# Substitutions in a nanobody designed against an ATP-cone domain

The target is an ATP-cone domain-containing protein from Eubacteriales, possibly just one domain of it, and the binder is a 119-residue nanobody. All structures and binding outcomes here are computed, not measured.

Target sequence: MIQVIQRDGEITDFTLTKISDAIMRAFLATDRRDGHDEADLLALRVTADFQERITEEGVLASDIQESVRRVLLQAGYEEAARAYIGG

Starting nanobody: QVQLVESGGGLVQAGGSLRLSCAASGSTVSTVVTGWYRQAPGKQRELVATITPLGNAFYADSVKGRFTISRDNAKNTVYLQMNSLKPEDTAVYYCRHLVDAYGIENEYWGQGTQVTVSS

Backbone model:
Amino acid sequence: MIQVIQRDGEITDFTLTKISDAIMRAFLATDRRDGHDEADLLALRVTADFQERITEEGVLASDIQESVRRVLLQAGYEEAARAYIGG
Amino acid sequence: QVQLVESGGGLVQAGGSLRLSCAASGSTVSTVVTGWYRQAPGKQRELVATITPLGNAFYADSVKGRFTISRDNAKNTVYLQMNSLKPEDTAVYYCRHLVDAYGIENEYWGQGTQVTVSS
Repeated sequence: MIQVIQRDGEITDFTLTKISDAIMRAFLATDRRDGHDEADLLALRVTADFQERITEEGVLASDIQESVRRVLLQAGYEEAARAYIGG
Repeated sequence: QVQLVESGGGLVQAGGSLRLSCAASGSTVSTVVTGWYRQAPGKQRELVATITPLGNAFYADSVKGRFTISRDNAKNTVYLQMNSLKPEDTAVYYCRHLVDAYGIENEYWGQGTQVTVSS
């Protein structure tokens, strides 16, 4: 089970649902109401993007957030990347 | 040409177990991200598990603690071990590859395998 190390040091469990929901919220904030399948695809890409930063202790929340922003930018979703609010 | 063939579905009682297989040809499972998705009748498809090239596994809240994704590189196959099955797990299960993070995006879906969990 992969752990997320939050900015305040709190340890939480990683969940794919949280990533896809956050991307979907960024899409909704930029008027993309039918982006559910795309958000799930991008969540898959996000796991590949931060995989090298996972340690035995877990992964930093900041690294996940940077991966989400990077994936959104690479896929051409610049407005969604700016609207993205990590957890 | 990449082909993905899902198998291992069936009818099982609640609390039971099944193991799904995603056999790949034309790609190498150790170099791609593989996701398992499911779609129940009348519902949107949902991503339930992923495994990365480095072997890291991730799960949706709905299946965490009950499902395990794994990979056998020699058989070029990705598995989904599903334990403690509930009627809510009833769906067609699909595997999907992402071959390239930056280049041509190759979306590959299998035909799916039906899982039916009876109460």

Residues are numbered sequentially along each chain, without an antibody numbering scheme.

The starting design lies against a largely helical surface. Nanobody V33, T50 and L98 gather around target L44, while F58 rests among target I2, F14, L16, T47, F50 and I54. Nanobody T52 and L54 hydrogen-bond to target Q51, and the Y59 backbone pairs with that of target L16. Nanobody K64 and E105 form salt bridges with target D13 and R45, respectively.

Each mutant is built on and compared with the template, the best design so far. Substitutions always refer to the nanobody.

## 1. T52R+Y102K

T52R+Y102K is predicted to bind far more weakly, and no reliable complex emerges. In CDR2, T52 fits against target T47 and Q51, where a long, charged arginine may lack room. Y102 in CDR3 only grazes target D49 and Q74, making it the less likely cause.

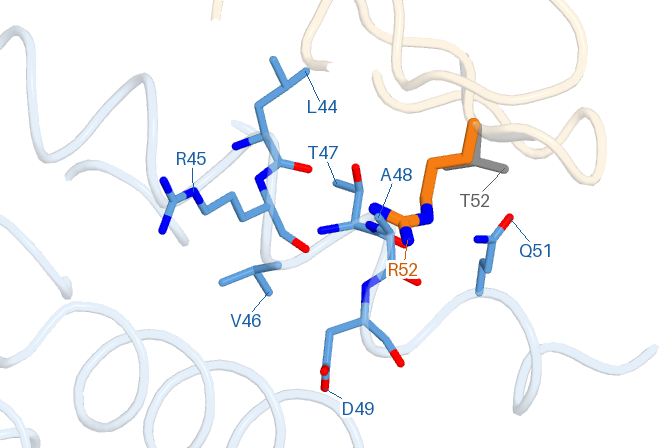
T52R overlaid on the template pose, with the old side chain gray, the new one orange and target residues, including T47 and Q51, blue. Only one of the repeated predictions is pictured each time, with dashes for its possible hydrogen bonds; the text goes by what most predictions agree on, which may be fewer bonds.

## 2. T50L+L54Q

T50L+L54Q brings a large predicted loss, leaving the pose uncertain. Both positions are in CDR2, with T50 touching target L16 and L44, and L54 lying along target Q51 and E52. Leucine may crowd the first site, or glutamine may cover the second poorly.

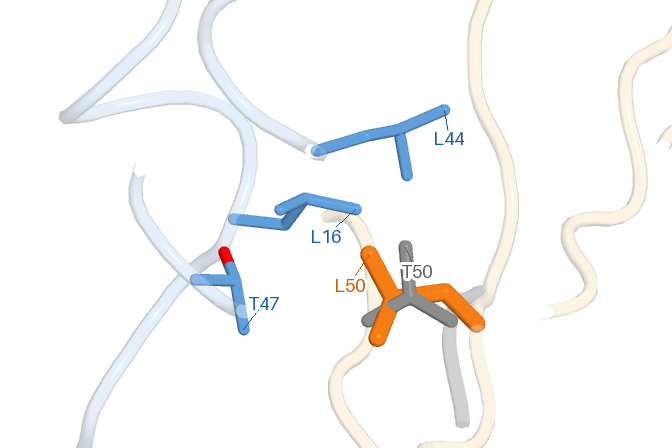
T50L beside target L16, L44 and T47.

## 3. G35F+T50W

G35F+T50W is strongly disfavored by the calculation, which cannot place the nanobody with confidence. G35 in CDR1 just reaches target L44, which T50 also touches. Two aromatic rings probably overfill this space, however well they match leucine chemically.

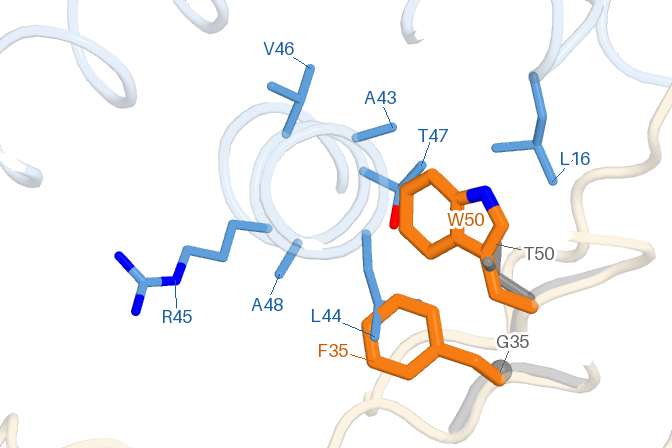
G35F and T50W overlaid on the template pose near target L16, L44 and T47.

## 4. G35I+F58V

With G35I+F58V, predicted binding is greatly reduced and the pose is unresolved. Valine probably cannot span the broad hydrophobic patch that F58 in CDR2 covers, including target I2, F14 and F50. Isoleucine also adds bulk near target L44, so either substitution could be responsible.

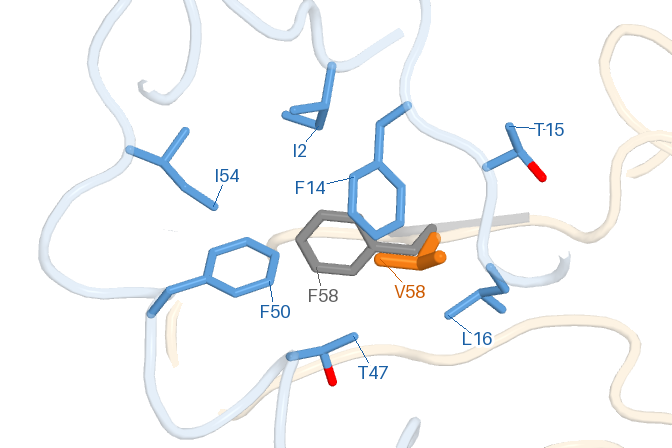
F58V overlaid on the template pose among target I2, F14, L16, F50 and I54.

## 5. V33R+N56S

V33R+N56S is predicted to bind much more weakly, again without a dependable pose. V33 in CDR1 meets target L44 and A48, a nonpolar surface likely to suit arginine poorly. In CDR2, the shorter serine may lose N56's contact with target I54.

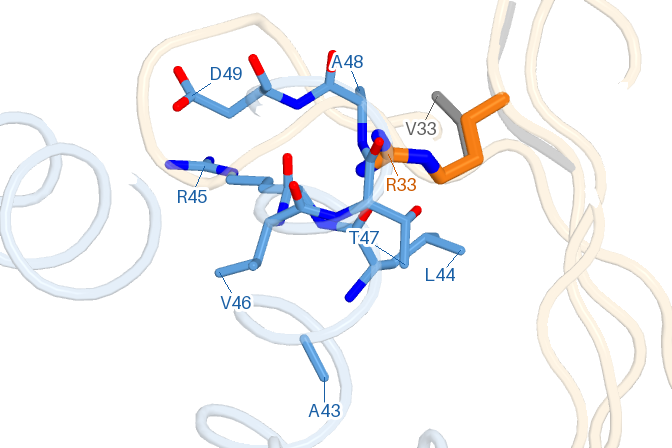
V33R overlaid on the template pose near target L44, R45 and A48.

## 6. Y59D+R96L

Y59D+R96L gives a large predicted gain and becomes the template. Position 59 in CDR2 keeps its backbone hydrogen bond to target L16. In CDR3, R96 lay against target L41, whereas leucine only brushes L41 and L44. Nanobody E107 now reaches L41, and D61 rests against target T17.

Removing a charge beside hydrophobic residues plausibly helps, although the substitutions are not tested separately.

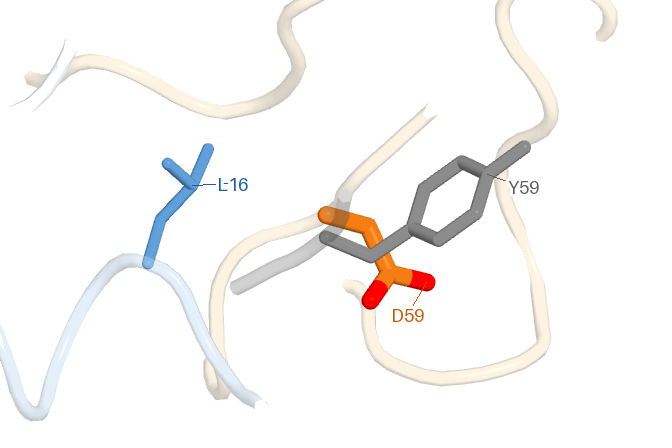
Y59D beside target L16.

## 7. T52G+E105D

Predicted binding falls sharply with T52G+E105D, so the template stays. Glycine gives up T52's contact with target T47 and its hydrogen bond to Q51, probably leaving a gap. In CDR3, the shorter aspartate loses E105's contact with target R45. Nanobody F58 also loses touch with target L16.

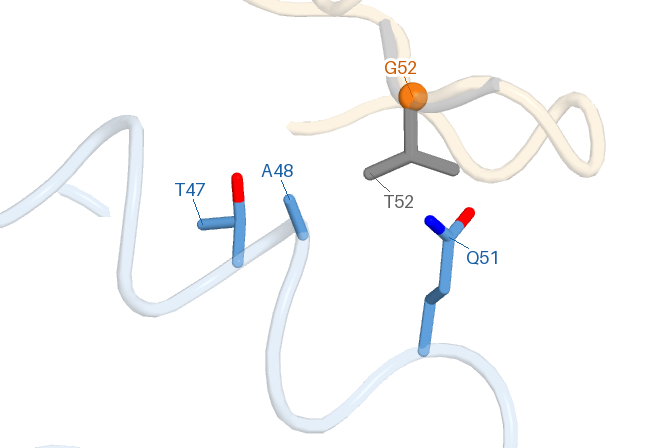
T52G beside target T47, A48 and Q51.

## 8. T52R+L98E

T52R+L98E is heavily disfavored by the calculation and yields no trustworthy pose. Arginine again replaces the compact threonine beside target T47 and Q51. Glutamate replaces a CDR3 leucine that covers target L41 and L44. Either charge could be costly to bury.

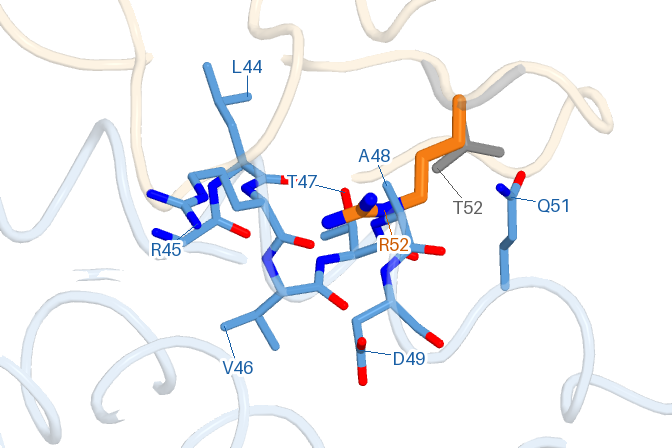
T52R overlaid on the template pose near target T47, A48 and Q51.

## 9. T50V+L54S

T50V+L54S produces a large predicted loss. Valine keeps T50's contacts with target L16 and L44 but loses T47. Serine retains the backbone hydrogen bond to target Q51 and adds side-chain bonding, while giving up leucine's packing against Q51 and E52. Lost packing may outweigh the added polar contact, though new contacts elsewhere complicate that reading.

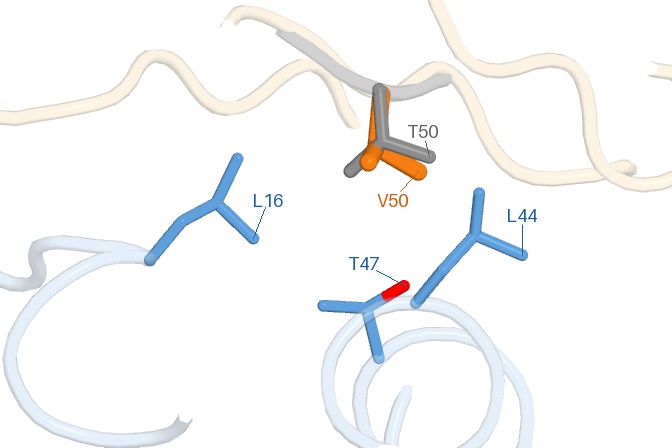
T50V beside target L16, L44 and T47.

## 10. E105D+E107L

With E105D+E107L, predicted binding is essentially unchanged, and the template is retained. Aspartate again makes no lasting target contact, while leucine at CDR3 position 107 touches target L41 as glutamate did. Unless the two effects cancel, E105D costs little, which points to T52G as the main problem in mutant 7.

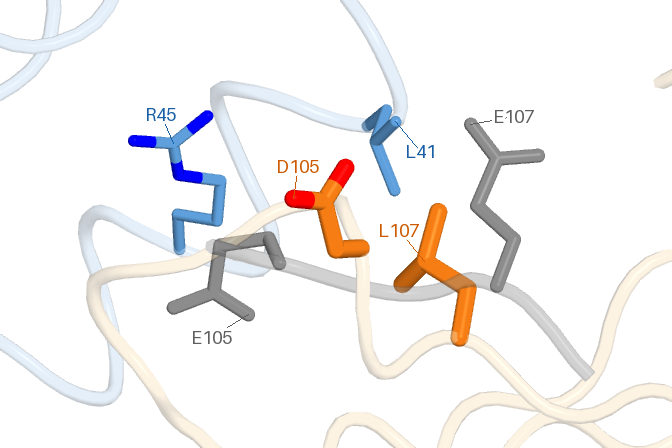
E105D and E107L near target L41 and R45.

## 11. V33I+D59Y

V33I+D59Y is predicted to bind more tightly and is carried forward. In the template, V33 touches target L44, and the slightly larger isoleucine reaches A48 too, probably filling nonpolar space.

The restored Y59 makes the same backbone bond to target L16 as aspartate. Its return suggests that R96L drove the gain in mutant 6.

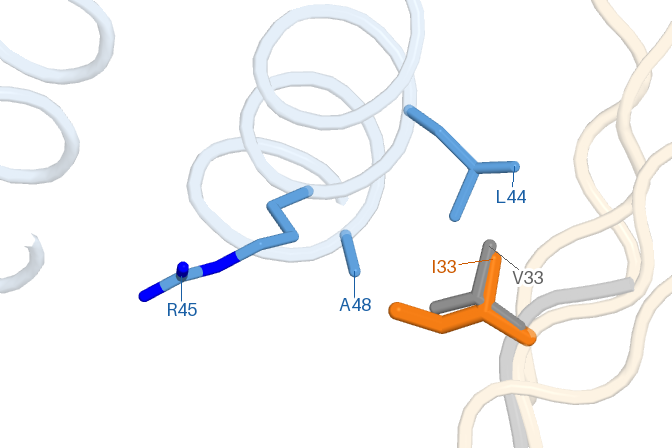
V33I beside target L44, R45 and A48.

## 12. P53A+E105K

P53A+E105K leaves predicted binding about the same and is not kept. Alanine, like proline at this CDR2 position, only skims target Q51. Lysine loses the salt bridge with target R45 but still lies against it. Tolerance of a charge reversal suggests that this bridge contributes little.

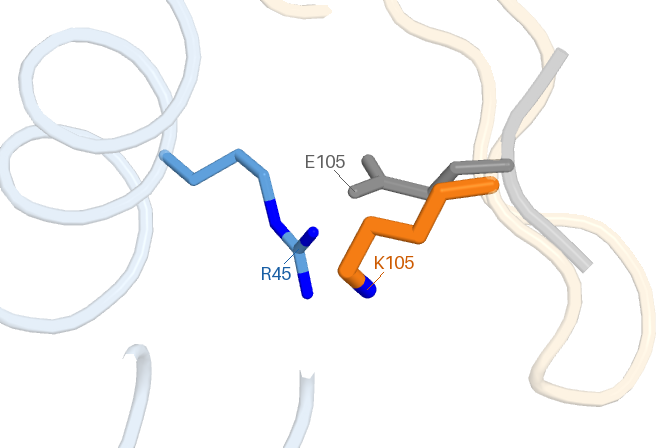
E105K beside target R45.

## 13. T52V+N56F

T52V+N56F is favored by the calculation and becomes the template. Valine, similar in shape to threonine, loses the hydrogen bond to target Q51 but still touches T47 and Q51 and adds A48. Phenylalanine keeps N56's contact with target I54 and extends over Q51, while nanobody F58 regains I54.

Better nonpolar coverage appears to outweigh the lost bond, but neither substitution can take sole credit.

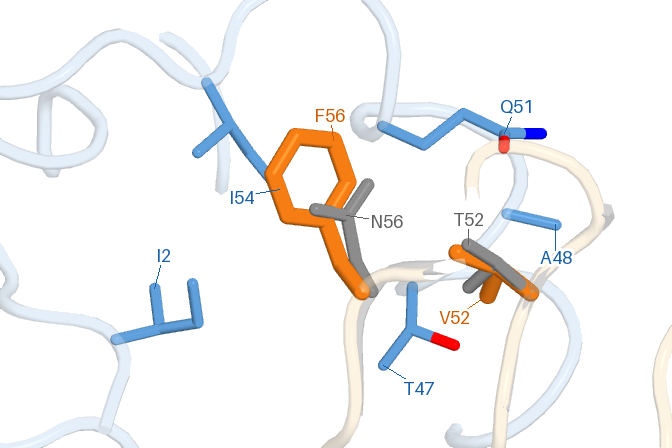
T52V and N56F near target I2, T47, A48, Q51 and I54.

## 14. F56Q+L96S

For F56Q+L96S, predicted binding is greatly reduced. Glutamine still touches target I54 but trades the ring's packing on Q51 for a hydrogen bond to its backbone. Serine loses L96's light contact with target L41 and L44. Both remove hydrophobic surface, a plausible cause of the loss.

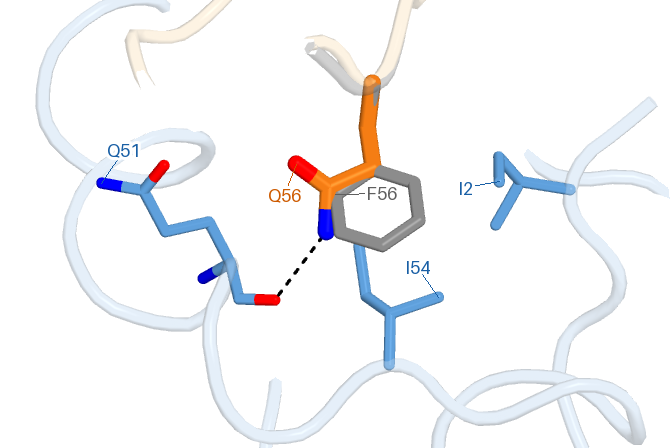
F56Q beside target I2, Q51 and I54.

## 15. F56W+Y59K

F56W+Y59K is predicted to bind more weakly. Tryptophan keeps target Q51 and I54, reaches I2 and hydrogen-bonds to the Q51 backbone. Lysine preserves the backbone bond to target L16, although nanobody K64 loses contact with target T15. These contacts do not readily explain the loss.

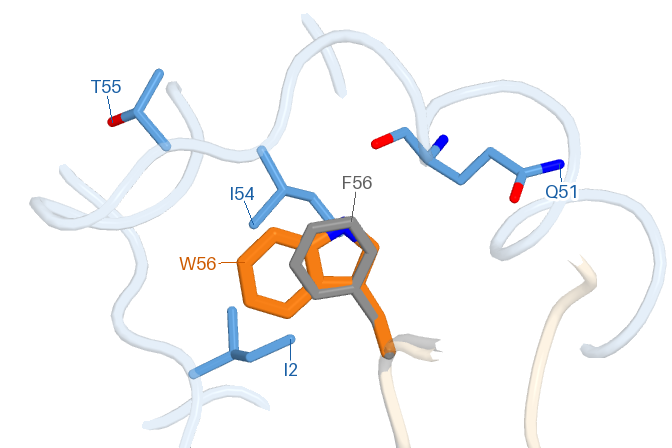
F56W beside target I2, Q51, I54 and T55.

## 16. F56L+E107T

F56L+E107T results in a large predicted loss. Leucine touches target Q51 and I54 as phenylalanine does, though perhaps less fully than a flat ring. Threonine hardly reaches target L41, and nanobody L98 loses that contact too, so exposure of L41 may also contribute.

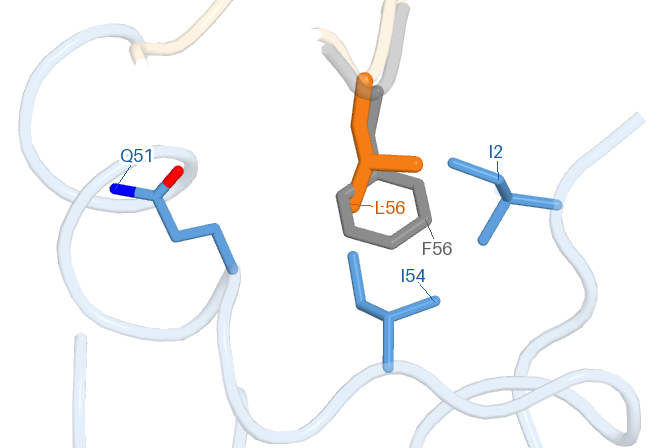
F56L beside target I2, Q51 and I54.

## The resulting design

The best design overall is mutant 13, which carries V33I+T52V+N56F+R96L relative to the start. It is predicted to bind far more tightly than the starting nanobody, with a confidently modelled interface.

Final nanobody: QVQLVESGGGLVQAGGSLRLSCAASGSTVSTVITGWYRQAPGKQRELVATIVPLGFAFYADSVKGRFTISRDNAKNTVYLQMNSLKPEDTAVYYCLHLVDAYGIENEYWGQGTQVTVSS

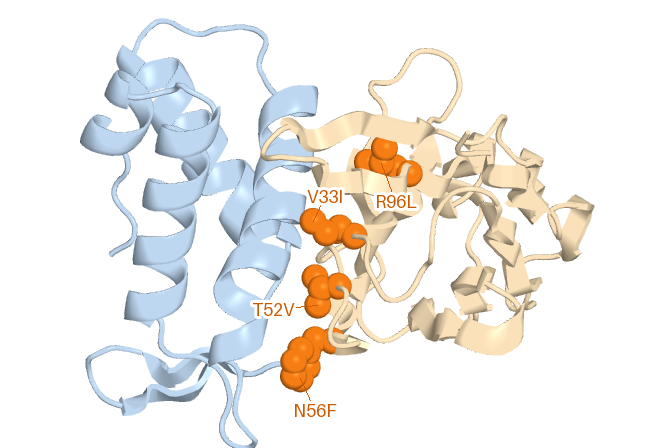
The final complex, with the target pale blue, the nanobody pale orange and side chains that differ from the start as orange spheres.

## What this target wants from a binder

The predictions favor closely fitted nonpolar side chains along target L41, L44, T47 and A48. The best combination has isoleucine at nanobody position 33, valine at 52 and leucine at 96 and 98. Nanobody G35 and T50 are best left alone, since every mutant changing them is disfavored.

Phenylalanines at nanobody positions 56 and 58 cover the region from target Q51 and I54 to I2, F14, L16 and F50. Nanobody L54 lies along target Q51 and E52, and a long side chain at 107 helps cover target L41. Position 59 bonds to target L16 through its backbone, while positions 53 and 105 appear tolerant.

The calculations argue against charges at positions 33, 52, 96 and 98, bulky rings near target L44, glycine at 52, and trading hydrophobic packing for a hydrogen bond. Because substitutions come in pairs, each single-position preference remains an inference.